A tyrosine set between two glycines, a large ring amid the smallest of residues, marks one loop of the co-chaperonin GroES. This protein is the target, and the binder is an antibody Fv.

GroES: MKIRPLHDRVLVKRQEVESKSAGGIVLTGSAAGKSTRGTVTAVGKGRVLDNGDIKPLDVKVGDVVIFNEGYGAKTEKIDNEELLILTESDILAIVE

Starting antibody: VH: QITLKESGPTLVKPTQTLTLTCTVSGFSLTEYIVHWIRQPPGKALEWLGVIAYDGDTFYNAAFMSRLTITKDNSKNQVVLTMNNMDPVDTATYYCARDLGNRGFAEYWGQGTLVTVSS VL: DIQMTQSPSSLSASVGDRVTITCKASQDTFKGFAWYQQKPGKAPKLLIYDASKLQTGVPDRFSGSGYGTDFTFTISSLQPEDIATYFCQQRTSRPSTFGQGTKLEIK

Backbone model:
Amino acid sequence: MKIRPLHDRVLVKRQEVESKSAGGIVLTGSAAGKSTRGTVTAVGKGRVLDNGDIKPLDVKVGDVVIFNEGYGAKTEKIDNEELLILTESDILAIVE
Amino acid sequence: QITLKESGPTLVKPTQTLTLTCTVSGFSLTEYIVHWIRQPPGKALEWLGVIAYDGDTFYNAAFMSRLTITKDNSKNQVVLTMNNMDPVDTATYYCARDLGNRGFAEYWGQGTLVTVSS
Amino acid sequence: DIQMTQSPSSLSASVGDRVTITCKASQDTFKGFAWYQQKPGKAPKLLIYDASKLQTGVPDRFSGSGYGTDFTFTISSLQPEDIATYFCQQRTSRPSTFGQGTKLEIK
């Protein structure tokens, strides 16, 4: 299944957060909280400017990003993976 | 026109439970999230928590043991419940709609002052 | 929690002056940062979001800059109606936190 976001939208797979309790027990999923990092799985063609030109996204498929999810980004389930539908403005940084 | 309005008691005794209702108009609670934020007199704003469009809640850990946020989408109401009120909880309480689910408060209610005293 | 420290806590300026307020976050907030105006007896009003973007309906004499931990809010030419308290906010880390405010007065 392949989905291409429109305009300045970006699909992101949230990175699973691994954390440990004081005793060294690995915590994942809901016990560890939600990461604000993820891997870009698809990008739109760019933001349409007021003059009609398209500014391509700075973000590429495969990038690891830090993002602003707020309190509930829209999601889509693709092949049993939950993907976040973000805008470029929601991407705060690329991890290099 | 987007509006939010806080209503409820303005005077609460210590140890009592505060219940405030935020009534919204001009937008759907199924599409937007609503924050509760308070301001003690002369002090900084304090973020209390938020209820998301799908009903998930996120609370400031400093308050989460006594704070509950619920909503009724069909009534356009978001309800704040805070147990065990103390005089330090005296503040103006605001509900506010998030800016595009980004964590910034775009539209605010007028606020309601809640005084906690004997 | 991320602590937000504003400078100065109060200031007095004349109409037409350039006013600058700074805010320092105790941890990296990237661009998850905003500025609000609050006039006496009123709810806060969002002025600047994502560190530098002007909210709709806000005069362009207001601006914001910065990224990470050090942020600046500027009024390019102070007007009489700008008497207010100004707050910074970060929302990058939960809980969202606000600065203590800067009270701005006109001489």

All structures and outcomes here come from computed models of the complex, not from measurement. Antibody residues carry HC or LC for the heavy or light chain, and those without a prefix belong to GroES. Numbering is sequential along each chain.

## Variant 1

The starting antibody has no reliable placement on GroES, so its contacts are unknown. What do HC I33V in CDR-H1 and HC F58L in CDR-H2 do?

They are predicted to impair binding. Both shrink hydrophobic side chains, but with the placement still uncertain, no contact explains the result.

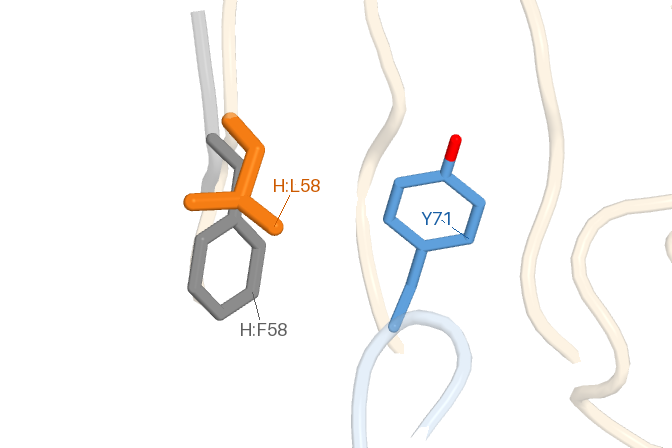
HC F58L near Y71, with the old side chain gray, the new one orange and GroES residues blue. Here and below, any dashes link polar atoms that lie close in one sampled model; the discussion ignores those that don't recur across predictions.

## Variant 2

Returning to the start, what of HC V50L in CDR-H2, HC N101S and HC R102N in CDR-H3, and LC K53N in CDR-L2?

This set is also predicted to impair binding. Two positive charges go, though the model is too uncertain to assign a cause.

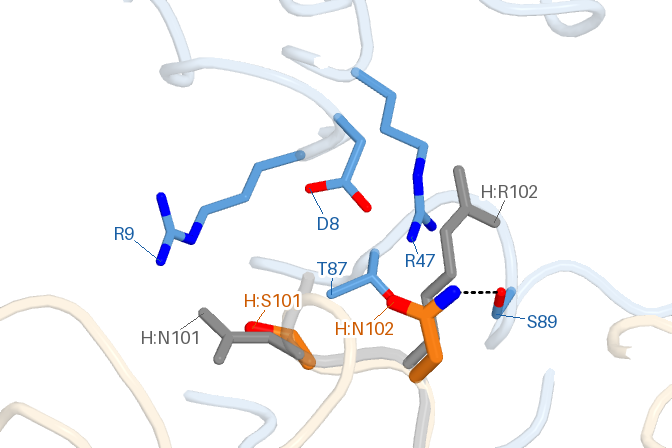
HC R102N and HC N101S near D8, R47, T87 and S89, with the old binder overlaid on the new pose.

## Variant 3

Does the starting antibody gain from HC F58Y together with LC T92L in CDR-L3?

Predicted binding is about the same, so the pair is not kept. Contacts can now be read, however: HC Y58 rests against Y71, while LC L92 only grazes N68 and L92.

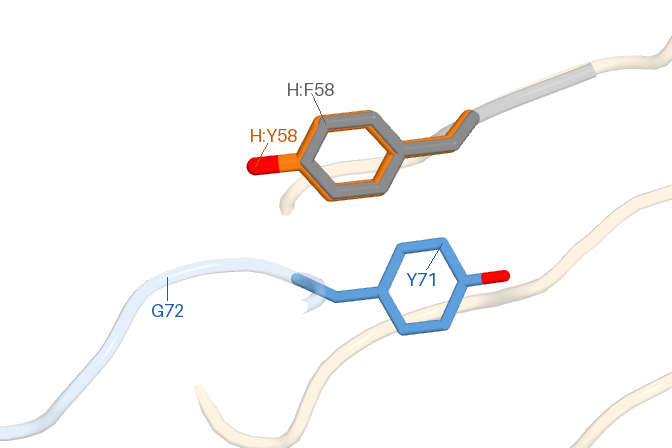
HC F58Y near Y71 and G72, with the old binder overlaid on the new pose.

## Variant 4

What if HC F58Y comes instead with LC K31A in CDR-L1, plus LC S52D and LC K53R in CDR-L2?

The combination is predicted to improve binding and becomes the working design. HC Y58 again meets Y71, and LC A31 makes no lasting contact. LC D52 forms a salt bridge with R47, while LC R53 bridges to D8 and E88 and lies against R47 despite their like charges. Charge pairing probably helps, although no mutation is isolated.

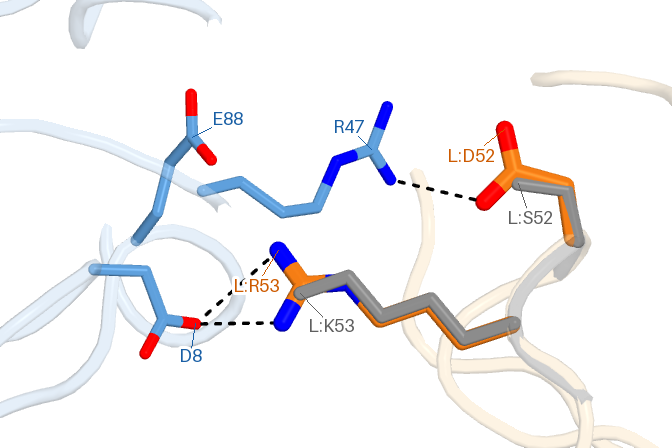
LC K53R and LC S52D near D8, R47 and E88, with the old binder overlaid on the new pose.

## Variant 5

In CDR-L3, LC R94 hydrogen-bonds to the G70 backbone and LC S96 brushes Y71. How do LC R94K and LC S96P fare?

They are predicted to improve binding, and both are kept. LC K94 retains the bond and adds packing against Y71, which LC P96 still only brushes. HC N101 gains a bond to the E69 backbone. The extra packing may help, as may proline stiffening the loop.

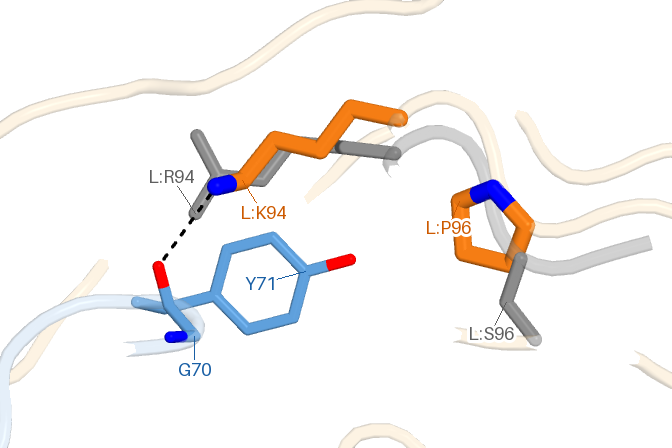
LC R94K and LC S96P beside G70 and Y71.

## Variant 6

HC Y58 and LC K94 flank Y71, and HC R102 leans on T87. In CDR-L3, LC R91 bonds to the S89 backbone and pairs with D90. What follows from HC Y58P, HC R102L, LC R91K and LC K94R?

Together they are predicted to impair binding severely, and the antibody loses its defined position. Disturbing several contacts at once is the likely cause.

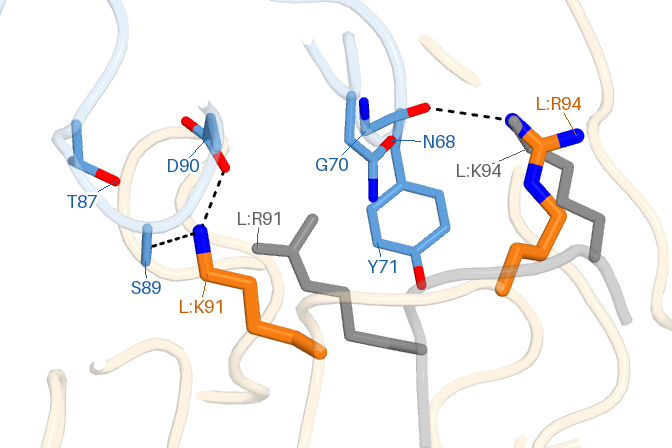
LC R91K and LC K94R among N68, G70, Y71, S89 and D90.

## Variant 7

HC A52 in CDR-H2 hardly reaches Y71, while LC R91 holds S89 and D90. Are HC A52V and LC R91N a good trade?

The pair is predicted to impair binding. HC V52 packs against Y71, the LC N91 backbone bonds to N68, and LC F30 reaches I66. But the D90 salt bridge disappears, as do contacts from HC N101 to E69, HC R102 to T87 and LC D50 to S89. Those losses plausibly outweigh the gains.

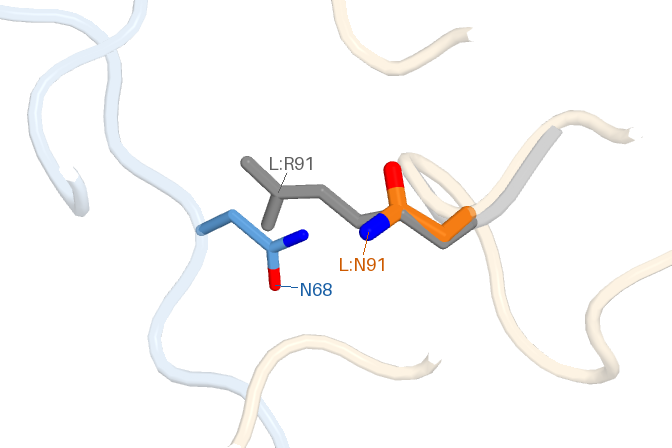
LC R91N near N68, with the old binder overlaid on the new pose.

## Variant 8

LC F30 in CDR-L1 sits against L92, and LC R53 engages D8 and R47. What happens with LC F30R and LC R53S?

They are predicted to impair binding greatly, leaving no dependable pose. Arginine probably suits a leucine neighbour poorly, and serine cannot form a salt bridge. Either could be responsible.

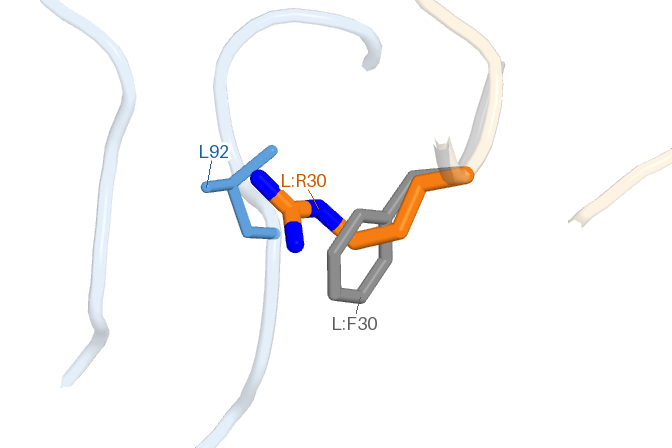
LC F30R near L92, overlaid on the earlier pose.

## Variant 9

Can HC R102Y and LC F30L serve where the old residues touch T87 and L92, respectively?

Predicted binding is sharply impaired, and the placement becomes uncertain. Leucine is still hydrophobic, so the loss may reflect the missing LC F30 ring, the missing HC R102 charge, or both.

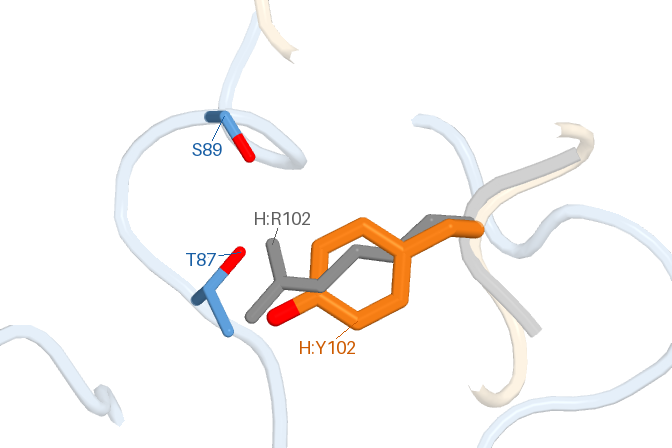
HC R102Y near T87 and S89, overlaid on the earlier pose.

## Variant 10

HC Y58 contacts Y71, and HC N101 hydrogen-bonds to the backbones of E69, Y71 and G72. What does adding charge through HC Y58K and HC N101D do?

It is predicted to impair binding, and no clear pose remains. Lysine gives up the aromatic face, while aspartate's side chain cannot donate hydrogen bonds as asparagine's does. Both could loosen the hold on this loop.

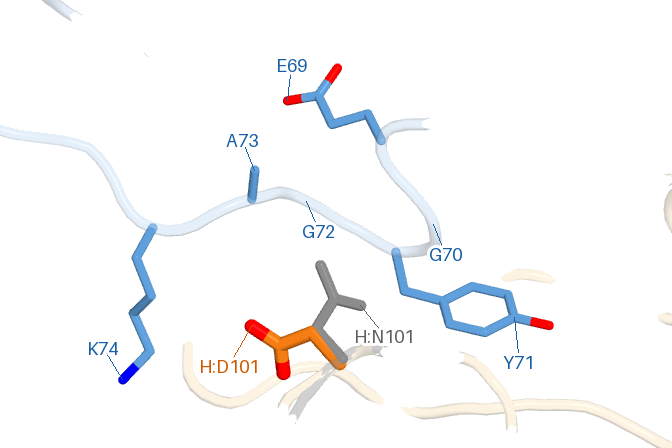
HC N101D beside E69 through K74, overlaid on the earlier pose.

## Variant 11

Neither LC G32 in CDR-L1 nor LC L54 in CDR-L2 touches GroES consistently. Do LC G32L and LC L54R matter?

They are predicted to improve binding greatly and join the working design. LC L32 packs against N68 and S89, and LC R54 forms a salt bridge with GroES D50. Filling space and adding a charge pair apparently outweigh the contacts lost, from HC N101 to the Y71 backbone, HC R102 to T87 and LC R91 to the S89 backbone.

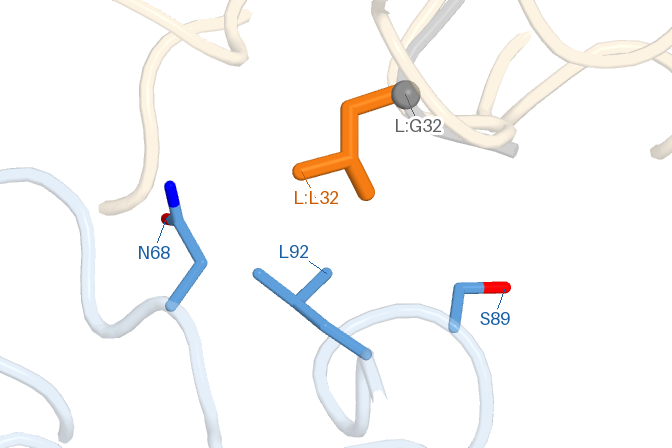
LC G32L beside N68, S89 and L92.

## Variant 12

HC Y32 in CDR-H1 has no steady partner, whereas LC K94 contacts G70 and Y71. What comes of HC Y32W and LC K94V?

Predicted binding hardly changes, and neither is kept. HC W32 finds no partner either. LC V94 loses the G70 bond but stays against Y71, suggesting that the bond is dispensable.

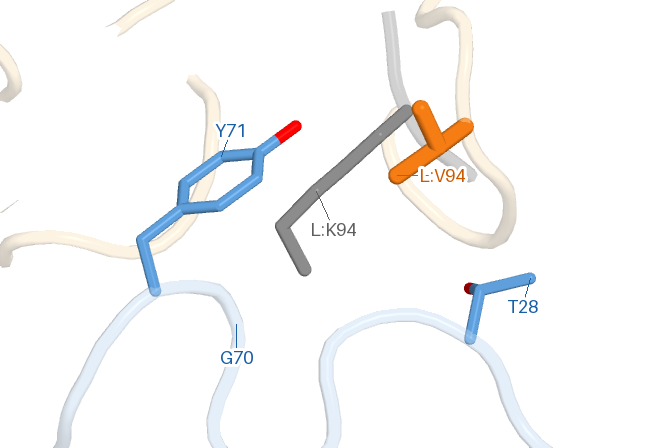
LC K94V with T28, G70 and Y71.

## Variant 13

HC D56 in CDR-H2 and HC A105 in CDR-H3 also lack steady contacts. What about HC D56K and HC A105F?

These are predicted to improve binding and are carried forward. Neither new residue engages GroES consistently, though LC R91 gains a hydrogen bond to N68. The effect may be indirect, as their own contacts do not explain it.

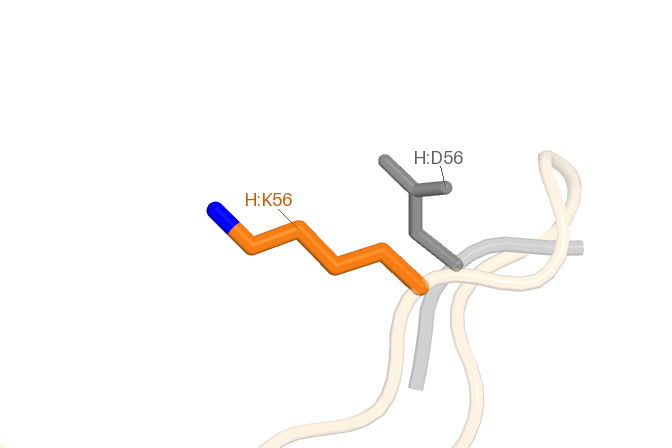
HC D56K, with no GroES residue close enough to draw.

## Variant 14

HC Y53 in CDR-H2 skims G72 and A73, and HC R102 now pairs with D90. How does the working design take HC Y53V and HC R102F?

The mutations are predicted to impair binding. HC V53 has no steady contact, HC F102 merely grazes G70, Y71 and D90, and LC R91 loses its N68 bond. The broken salt bridge is a likely contributor.

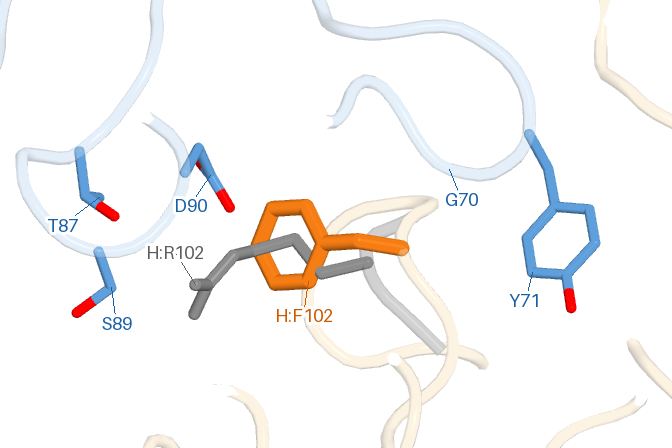
HC R102F among G70, Y71, T87, S89 and D90.

## Variant 15

HC A52 still just reaches Y71, and HC G100 in CDR-H3 has no regular contact. Do HC A52L and HC G100D make a difference?

Binding is predicted to stay about level, so the working design stands. HC L52 and HC N101 pack against Y71, HC R102 bonds to T87, and HC D100 remains unengaged. The added contacts may be worth little, or the aspartate may offset them.

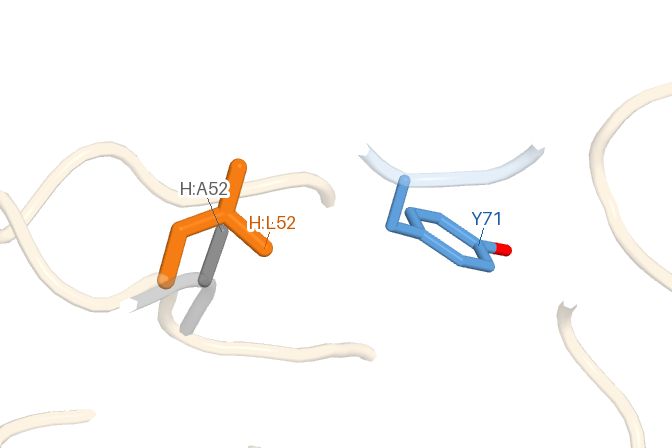
HC A52L beside Y71.

## Variant 16

HC A52 lies near Y71, LC F30 meets L92, and LC R53 and LC R54 pair with GroES D8 and D50. What results from HC A52W, LC F30I, LC R53W and LC R54Y?

The set is predicted to impair binding severely, with no trustworthy placement. Aromatic rings cannot replace the salt bridges, and HC W52 may crowd Y71, but the effects cannot be separated.

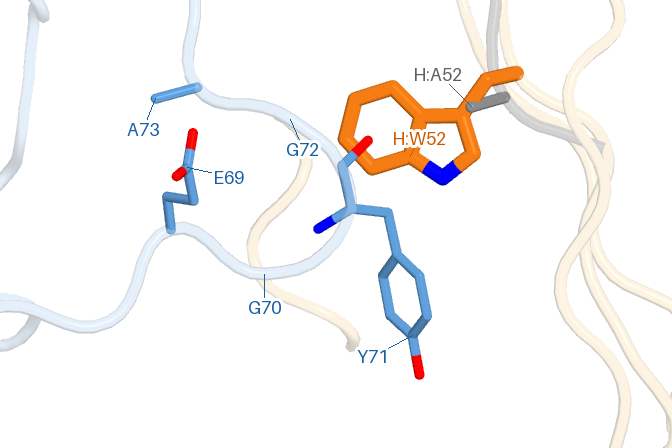
HC A52W beside E69 through A73, overlaid on the earlier pose.

## What GroES wants from a binder

Variant 13 is the best design, with predicted binding far better than the start. It carries HC D56K, HC F58Y and HC A105F, along with LC K31A, LC G32L, LC S52D, LC K53R, LC L54R, LC R94K and LC S96P.

Final antibody: VH: QITLKESGPTLVKPTQTLTLTCTVSGFSLTEYIVHWIRQPPGKALEWLGVIAYDGKTYYNAAFMSRLTITKDNSKNQVVLTMNNMDPVDTATYYCARDLGNRGFFEYWGQGTLVTVSS VL: DIQMTQSPSSLSASVGDRVTITCKASQDTFALFAWYQQKPGKAPKLLIYDADRRQTGVPDRFSGSGYGTDFTFTISSLQPEDIATYFCQQRTSKPPTFGQGTKLEIK

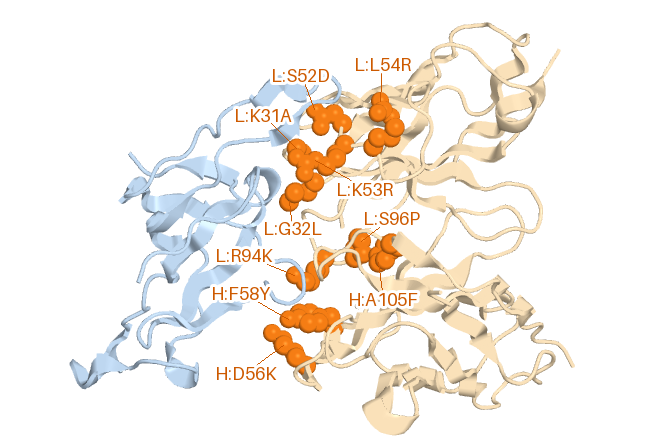
The final complex, with GroES pale blue, the antibody pale orange and side chains that differ from the start as orange spheres.

The predictions favor surrounding Y71 with rings and aliphatic surfaces, here HC I33, HC H35, HC W47, HC V50, HC Y58 and the stem of LC K94. Hydrogen bonds secure the rest of that loop, from the neutral HC N101 to the Y71 and G72 backbones, and from the backbones of HC E31 and LC T92 to K74 and N68.

They also favor large hydrophobic residues in CDR-L1, with LC F30 on L92 and LC L32 on N68 and S89. Matched charges complete the site: acidic LC D52 faces R47, LC R53 and LC R54 face GroES D8 and D50, and LC R91 and HC R102 face D90.

The models disfavor replacing those arginines, removing the rings of HC Y58 or LC F30, and making HC N101 acidic. Each of these mutations comes with others, so the warnings are firmer for the combinations than for any single position.